User: The target is a carrier domain-containing protein from Clostridium, perhaps one domain of a longer chain, and the starting binder is a nanobody. What does the binding site look like?
Target sequence: MENDRNNKELIKNEIAEVMDKLFNIQIDEESLDEPLLGKRLKLTARDLVYLYFEIKNIWNINISEESIISGKFHTINSIITLIQEN
Starting nanobody: QVQLVESGGGLVQAGGSLRLSCAASGFISSNSIFWWYRQAPGKEREWVAAIIADGSAAWYADSVKGRFTISRDNAKNTVYLQMNSLKPEDTAVYYCNVEKYYSYEWAETYWGQGTQVTVSA

The two are predicted to dock like this:
Amino acid sequence: MENDRNNKELIKNEIAEVMDKLFNIQIDEESLDEPLLGKRLKLTARDLVYLYFEIKNIWNINISEESIISGKFHTINSIITLIQEN
Amino acid sequence: QVQLVESGGGLVQAGGSLRLSCAASGFISSNSIFWWYRQAPGKEREWVAAIIADGSAAWYADSVKGRFTISRDNAKNTVYLQMNSLKPEDTAVYYCNVEKYYSYEWAETYWGQGTQVTVSA
Repeated sequence: MENDRNNKELIKNEIAEVMDKLFNIQIDEESLDEPLLGKRLKLTARDLVYLYFEIKNIWNINISEESIISGKFHTINSIITLIQEN
Repeated sequence: QVQLVESGGGLVQAGGSLRLSCAASGFISSNSIFWWYRQAPGKEREWVAAIIADGSAAWYADSVKGRFTISRDNAKNTVYLQMNSLKPEDTAVYYCNVEKYYSYEWAETYWGQGTQVTVSA
């Protein structure tokens, strides 16, 4: 439990850095559950290609197409969960 | 250093199909993204499809979803775009692009010369 909490904060900070470098987006607590393609974050489908690629390479994980379709690659928090489960 | 050569373009009637090929020379690692772009006369170049070099995921622009399929031959440095149910609006020069990518640093980008696709009514 405590280790999961610490890992989550580390993962969140790494994703925040990715969002800043790729898209010049500063994330905050309110944005963690916002849809990536939604009106607040406004990523495009093309942007998700780059985000997926970066996440895959940083954490050396395979995010299945099934996880993407089922909505697990939808918000920053859902991505954190995917990273923690791999 | 990568060189890209597209082929397979041509003239086709609406409703028809074409398969474009993009042959890459040089080393392409799994840390790469292949793209197909197109540019119609008087319009900006737009992305059409993308595939991760290891084949793990592919994406499509809304305008081509369900009609176009991007794929990669693992035994070759070749990416394909299968274009079905073609429309006059698909008329454009189609470009292959590869981006070789490292962790959050931008990588080298290579473009092909393009192949013309013309769809007649």

Advisor: The site is mostly helical. Nonpolar and aromatic target residues (L22, V49, Y50, Y52, F53, I68) sit among charged ones: K21, R46, E54, K56 and E65. In the starting model, the nanobody's CDR1 residues I33 and W35 cover target V49 and Y50, and its framework residues Y37 and W47 meet target R46. In CDR2, I52 and W59 pack against target Y52, while D54 forms a salt bridge with target K56. In CDR3, E99 hydrogen-bonds target Y50, and Y101 and Y104 reach target E54. Every structure and every verdict on binding here is computed; nothing has been measured. Numbering simply counts along each chain, so it is not a standard antibody scheme.

User: Take a first step with four mutations: S32→L in CDR1, W59→L in CDR2, and E99→L and Y102→H in CDR3. Does this variant lose affinity for the target?

Advisor: Yes, a large loss is predicted, so the starting sequence remains the working design. W59 packs on target V49 and Y52, and E99 hydrogen-bonds target Y50; S32 and Y102 make only marginal contact. The variant's pose is too uncertain to show what replaces these. Leucine cannot supply tryptophan's aromatic ring or glutamate's charge, a plausible but unproven reason, and the four effects cannot be separated.

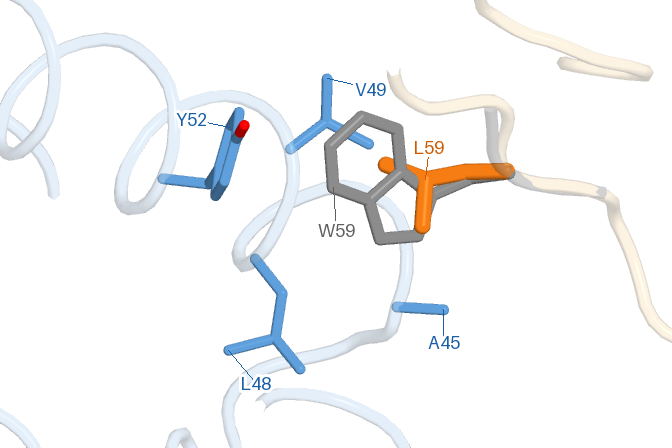
W59→L near target A45, L48, V49 and Y52, laid onto the earlier pose, with the old side chain gray, the new one orange and the target blue. Only one of the repeated predictions is pictured each time, with dashes for its possible hydrogen bonds; the text goes by what most predictions agree on, which may be fewer bonds.

User: Now S30→F in CDR1 with Y101→G, S103→G and Y104→F in CDR3. A colleague thinks this variant binds more poorly than the working design. Is that the prediction?

Advisor: Yes, your colleague's view matches the prediction: binding is weaker, and the mutations are dropped. Y101 packs on target F53 and E54 and hydrogen-bonds E54. Y104 packs on target K21 and E54, with a backbone hydrogen bond to E54. S30 and S103 lie at the edge. No reliable pose shows the new contacts, but glycine at 101 removes a whole aromatic side chain, which may contribute.

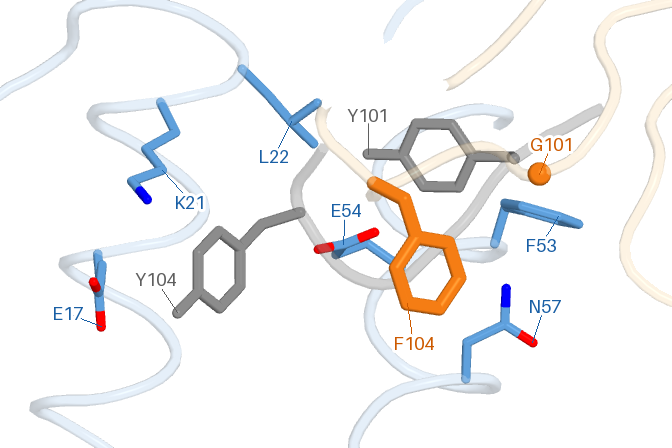
Y101→G and Y104→F laid onto the earlier pose, near target E17, K21, L22, F53, E54 and N57.

User: Statement: the single CDR2 mutation S56→L would impair recognition of the target. True?

Advisor: Not true; recognition is predicted to stay about the same, and the working design is unchanged. S56 hydrogen-bonds target Y52. L56 gives that up, but the two backbones now hydrogen-bond at target E65. Elsewhere, binder I33 no longer packs on target Y50. Perhaps the new polar contact offsets what is lost.

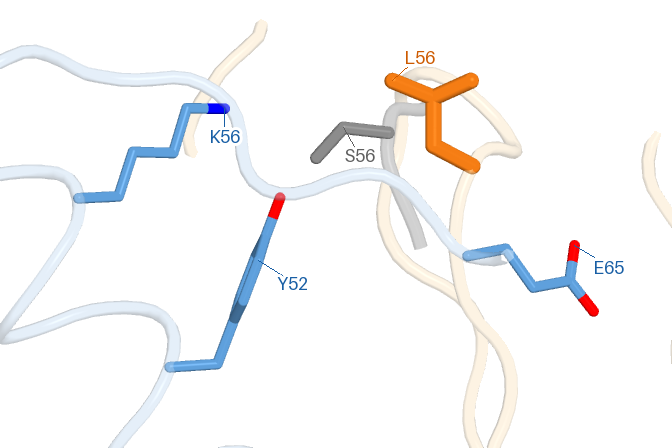
S56→L in CDR2, near target Y52, K56 and E65.

User: If we swap in D54→L from CDR2 together with Y101→F, S103→K and Y104→W from CDR3, does the binder hold onto the target any differently?

Advisor: Yes, it is predicted to lose hold badly, so none of the four is kept. D54 makes the salt bridge with target K56, and uncharged leucine cannot. Y101→F also removes the hydroxyl from a residue that hydrogen-bonds target E54. Those losses may matter, but the variant has no dependable pose, and the group hides the share of each mutation, including Y104→W beside target K21 and the change at peripheral S103.

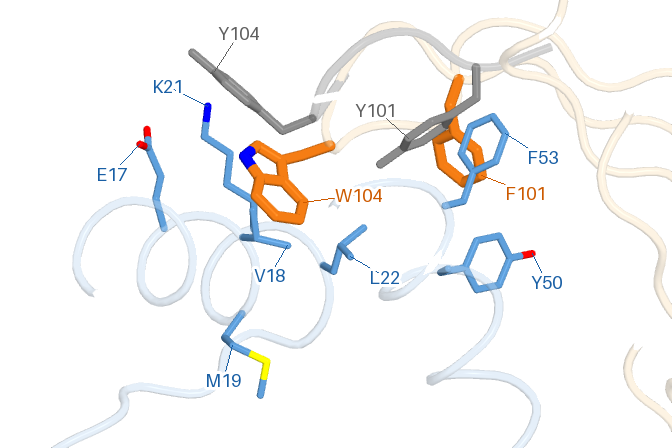
Y101→F and Y104→W laid onto the earlier pose, near target E17, V18, M19, K21, L22, Y50 and F53.

User: Next, W59→Y in CDR2 and E99→Y in CDR3. Does this pair lose affinity for the target?

Advisor: Yes, affinity is predicted to fall, and the working design stands. W59 packs on target V49 and Y52; E99 packs on and hydrogen-bonds target Y50. The replacement contacts cannot be read with confidence. Tyrosine keeps an aromatic ring at 59 but is smaller than tryptophan, while at 99 it removes a negative charge. Either change could contribute.

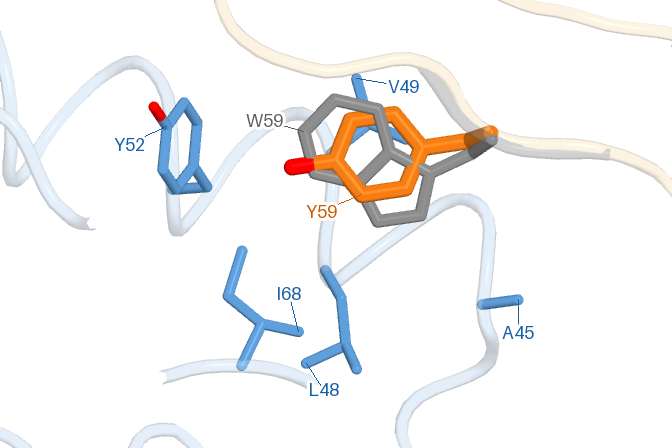
W59→Y laid onto the earlier pose, near target A45, L48, V49, Y52 and I68.

User: N31→W is a single mutation in CDR1. Is a colleague right to expect poorer binding than the working design?

Advisor: Yes, much poorer binding is predicted, and N31 stays. In the working design N31 packs on target F53. A tryptophan might look attractive beside an aromatic residue, yet the model finds no trustworthy pose for it. Its bulk may be hard to fit here, though the contacts cannot confirm that.

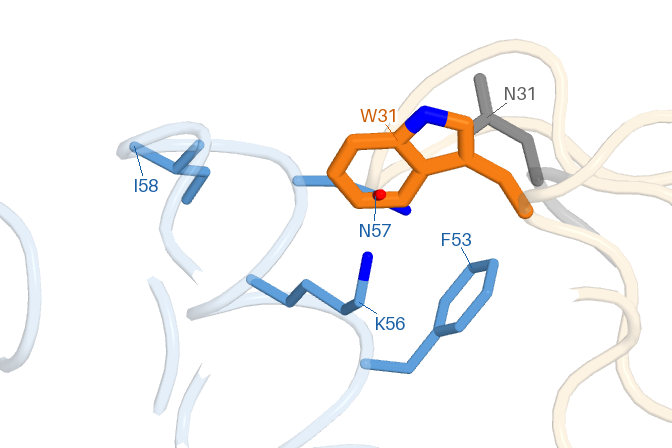
N31→W laid onto the earlier pose, near target F53, K56, N57 and I58.

User: Statement: I33→D in CDR1 plus D54→W in CDR2 would impair recognition of the target. True?

Advisor: True, recognition is predicted to be severely impaired, so both mutations are rejected. I33 packs on target V49, Y50 and F53, a largely nonpolar patch where a charged aspartate is likely to be unfavorable. D54→W meanwhile removes the partner of target K56. The pose is unclear and the two changes came together, so neither can be singled out.

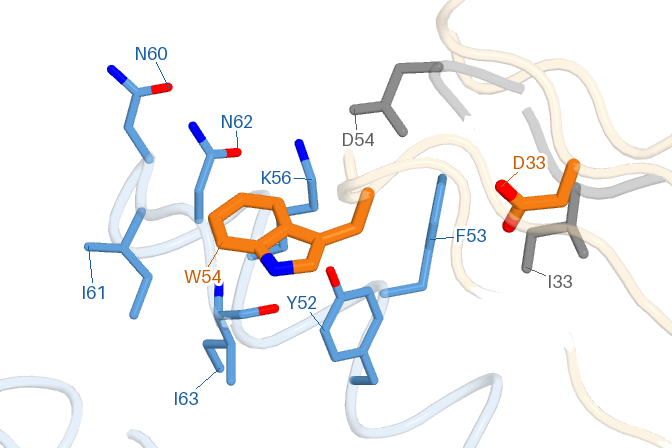
I33→D and D54→W laid onto the earlier pose, near target Y52, F53, K56, N60, I61, N62 and I63.

User: If we swap in A57→P in CDR2, does the binder hold onto the target any differently?

Advisor: Yes, it is predicted to hold on better, and P57 joins the working design. A57 packs on target Y52; P57 instead packs on target E65 and I68. As this is a single mutation, the predicted gain belongs to it. Proline's larger nonpolar surface probably suits I68.

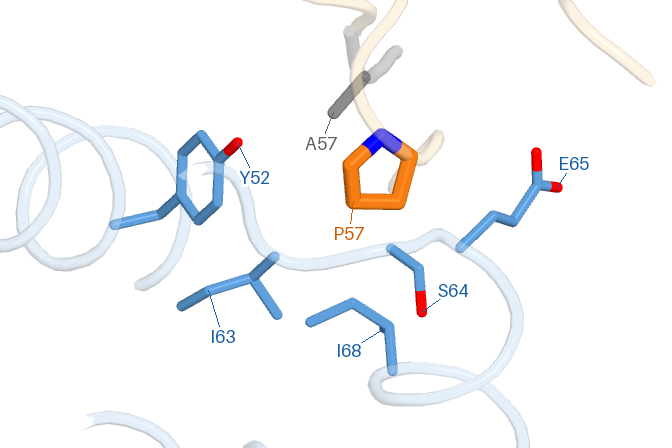
A57→P in CDR2, near target Y52, I63, S64, E65 and I68.

User: With P57 in place, consider S32→Y and W35→R in CDR1, and Y101→Q and Y102→M in CDR3. Does this variant lose affinity?

Advisor: Yes, a large loss is predicted, and all four are left out. W35 packs on target R46, V49 and Y50. Y101 packs on target Y50, F53 and E54 and hydrogen-bonds E54, while S32 and Y102 make only slight contact. The new pose is unreliable. One likely contributor is W35→R, which puts a positive charge where target R46 already carries one.

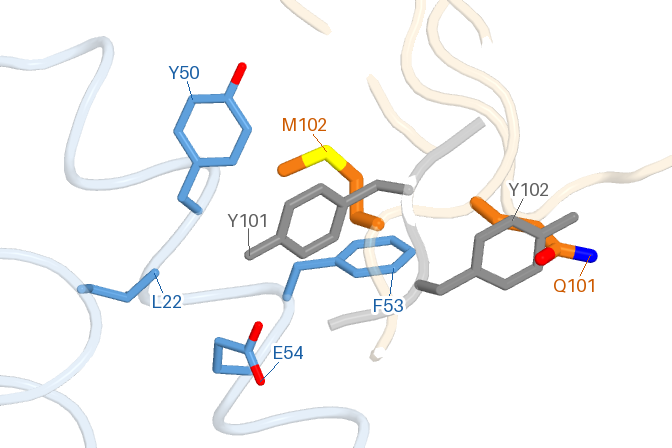
Y101→Q and Y102→M laid onto the earlier pose, near target L22, Y50, F53 and E54.

User: Now two CDR3 mutations, E99→V and W106→F. A colleague predicts poorer binding than the working design. Do the models agree?

Advisor: They do: binding is predicted to be far poorer, so E99 and W106 remain. E99 packs on and hydrogen-bonds target Y50, whereas W106 has no steady target contact in the working design. Valine cannot make a side-chain hydrogen bond, a possible reason for the loss. W106→F could still matter indirectly, and the uncertain pose cannot settle it.

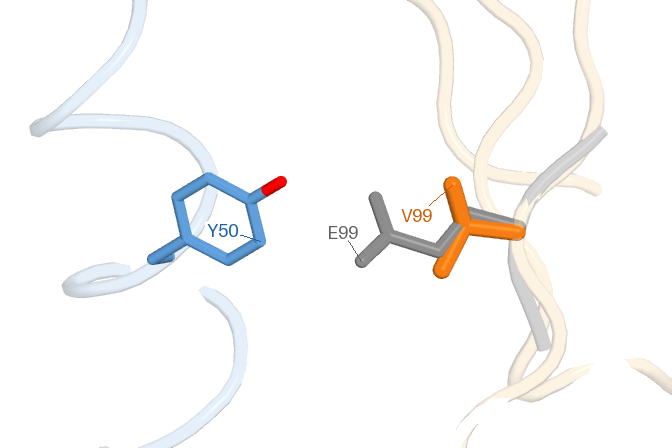
E99→V laid onto the earlier pose, near target Y50.

User: Statement: S56→G in CDR2 with Y101→R in CDR3 would impair recognition of the target. True?

Advisor: Not true; recognition is predicted to improve greatly, and both mutations are carried forward. R101 still packs on target Y50 and F53, but replaces the tyrosine's hydrogen bond to target E54 with a salt bridge. That pairing of opposite charges plausibly helps. G56 only grazes target Y52, where S56 packed, and N31 loses its packing on target F53. The pair was not split, so the credit is shared.

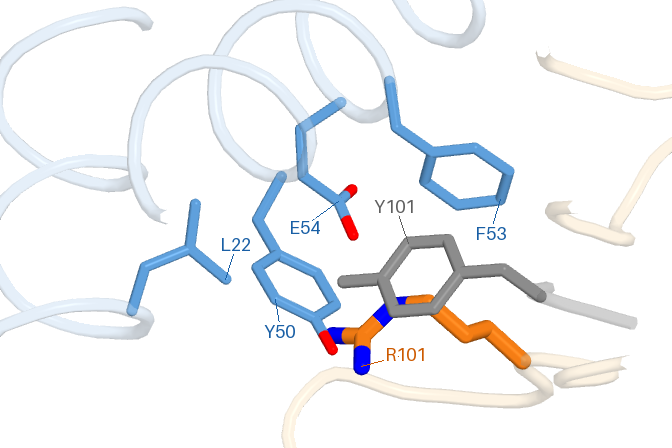
Y101→R in CDR3, near target L22, Y50, F53 and E54.

User: If we swap in S103→R and Y104→F, both in CDR3, does the binder hold on any differently?

Advisor: Yes, it is predicted to loosen its hold, so neither is kept. The contacts do not explain why. R103 gains a salt bridge with target E54 and packs on N57 and I58. F104 keeps the packing of Y104 on target V18, K21, L22 and E54 and adds a backbone hydrogen bond to E54. N31 even regains target F53. More listed contacts need not mean better predicted binding.

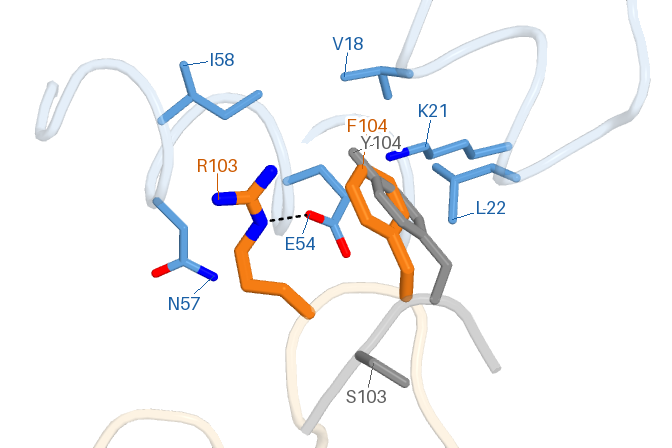
S103→R and Y104→F in CDR3, near target V18, K21, L22, E54, N57 and I58.

User: Does the single CDR3 mutation R101→P lose affinity for the target?

Advisor: Yes, a large loss is predicted, and R101 stays in the working design. P101 still packs on target F53, but contact with target Y50 and the salt bridge with E54 disappear. Neighboring Y104 also loses its packing on target K21, L22 and E54. Proline has no charge to offer E54, which probably accounts for part of the drop.

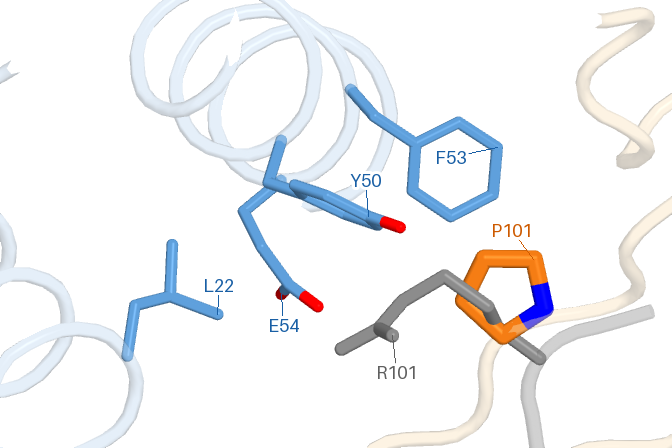
R101→P in CDR3, near target L22, Y50, F53 and E54.

User: Back in CDR1, N31→D. Is a colleague right that it binds more poorly than the working design?

Advisor: Yes, far more poorly by prediction, so N31 is retained. D31 packs on target F53, which N31 only brushes, but the salt bridge between binder R101 and target E54 is lost. The added negative charge may disturb that charge pairing. At this position, a small gain in packing does not rescue the design.

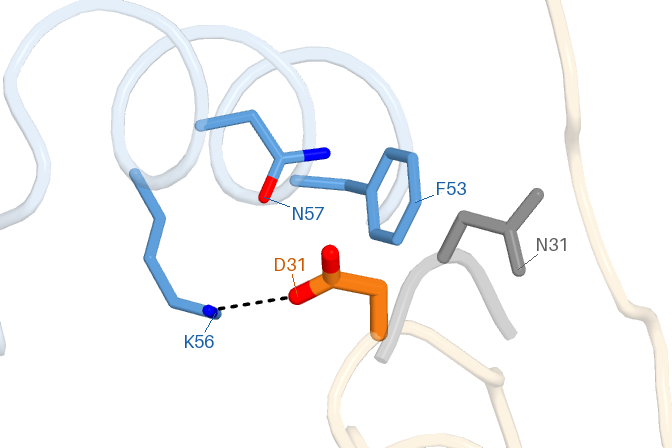
N31→D in CDR1, near target F53, K56 and N57.

User: Statement: S32→G in CDR1 would impair recognition of the target. True?

Advisor: Not true; recognition is predicted to hold steady, and the working design keeps S32. The serine makes only faint contact with target F53, and G32 makes no steady contact at all. With so little to lose, a near-neutral result is unsurprising.

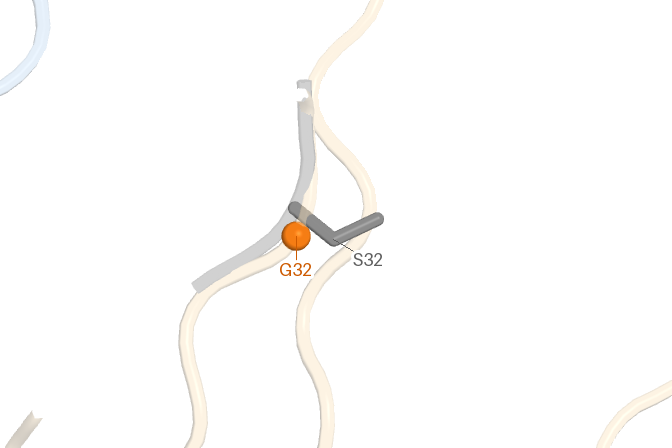
S32→G in CDR1, with no target residue close enough to be drawn.

User: Suppose we swap in W35→F from CDR1, P57→W and W59→M from CDR2, and Y104→W from CDR3. Does the binder hold on any differently?

Advisor: Yes, it is predicted to lose hold badly, and all four are discarded. F35 loses target V49, and M59 loses Y52, I68 and F73. W57 still packs on Y52 and I68 but leaves E65. W104 gives up its old packing on target V18, K21, L22 and E54 for N24 and a backbone-to-backbone hydrogen bond with K21. E99 gains a salt bridge with target R46, but R101 loses the one with E54. The lost packing and charge pairing may outweigh that gain, with no single mutation to blame.

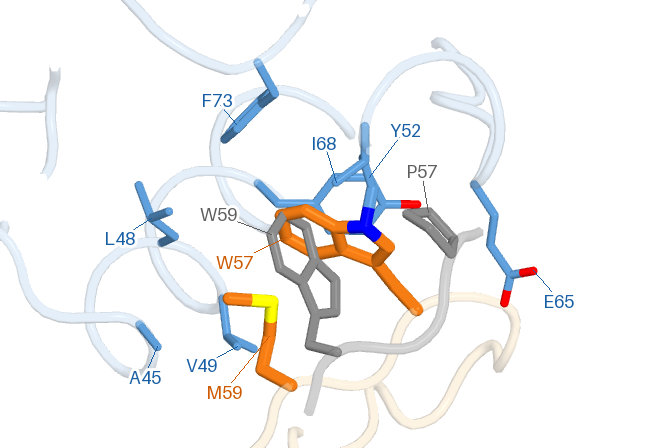
P57→W and W59→M in CDR2, near target A45, L48, V49, Y52, E65, I68 and F73.

User: Next come F34→L in CDR1, I52→F in CDR2, and S103→R and W106→T in CDR3. Does this variant lose affinity?

Advisor: No, it is predicted to gain affinity, and all four enter the working design. F52 keeps the packing of I52 on target Y52 and F53 and adds V49 and K56. R103 packs on target I58, and Y104 gains a backbone hydrogen bond to E54. Positions 34 and 106 have no steady target contact before or after. The broader aromatic surface at 52 may help, but the group leaves the credit undivided.

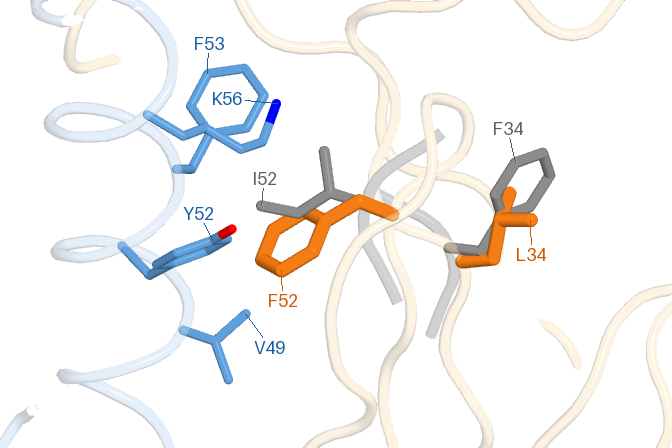
F34→L and I52→F, near target V49, Y52, F53 and K56.

User: And F52→L, on its own in CDR2: would a colleague be right to expect poorer binding than the working design?

Advisor: No, binding is predicted to be comparable, so F52 simply stays. L52 keeps target Y52 and F53 but loses V49 and K56, while binder G55 gains a backbone hydrogen bond to K56. That new bond may compensate. The result also cautions against crediting the previous gain to the phenylalanine alone.

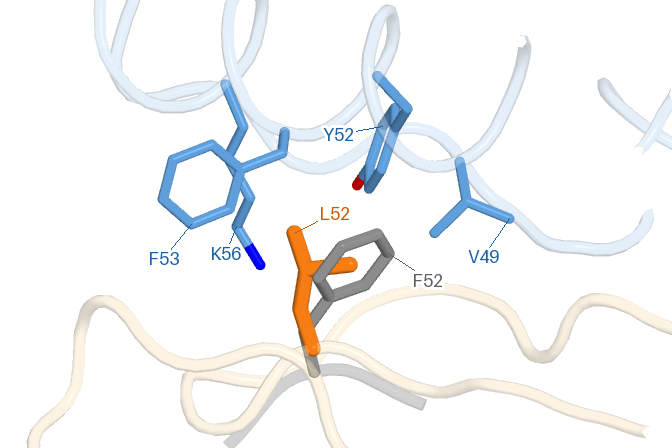
F52→L in CDR2, near target V49, Y52, F53 and K56.

User: Which design ends up best, and what does this target want from a binder?

Advisor: The best is the working design carrying F34→L, I52→F, S56→G, A57→P, Y101→R, S103→R and W106→T, predicted to bind far better than the start.
Final nanobody: QVQLVESGGGLVQAGGSLRLSCAASGFISSNSILWWYRQAPGKEREWVAAIFADGGPAWYADSVKGRFTISRDNAKNTVYLQMNSLKPEDTAVYYCNVEKRYRYETAETYWGQGTQVTVSA

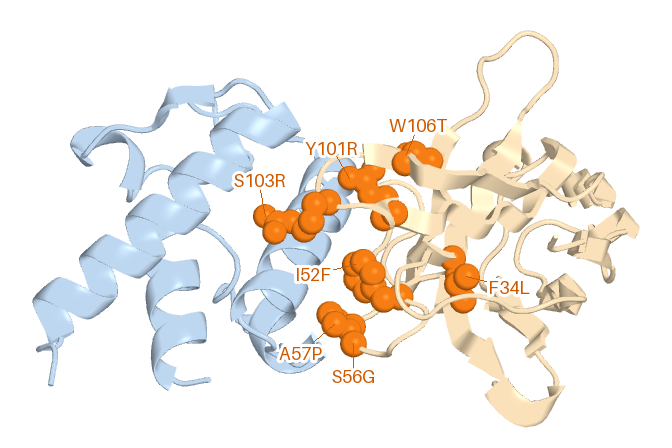
The whole final complex, with the target pale blue, the binder pale orange and the side chains that differ from the start shown as orange spheres.

The predictions favor a nonpolar and aromatic core with charges placed at its rim. For the core, they favor keeping I33 and W35 over target V49 and Y50, and W59 over V49, Y52 and I68. Every replacement tried at those three positions sits in a losing group, though never alone. Position 52 wants a nonpolar side chain, and leucine looks as good as phenylalanine. P57 is the better-supported choice beside target E65 and I68, since it improved on alanine by itself.

At the rim, R101 is the clearest charged contact: it pairs with target E54, and changing it to proline alone is predicted to be very costly. D54 opposite target K56 and E99 beside Y50 also look worth keeping, though their replacements were only tested in combination. Y104 is best left as tyrosine on present evidence, with the same caveat. S103→R appears in both a losing and a winning group, so its own value is open.

What to avoid is a bulky or acidic residue at N31, where tryptophan and aspartate each fail badly alone in the predictions. Positions 32 and 56 seem more forgiving: S32→G and S56→L each change little.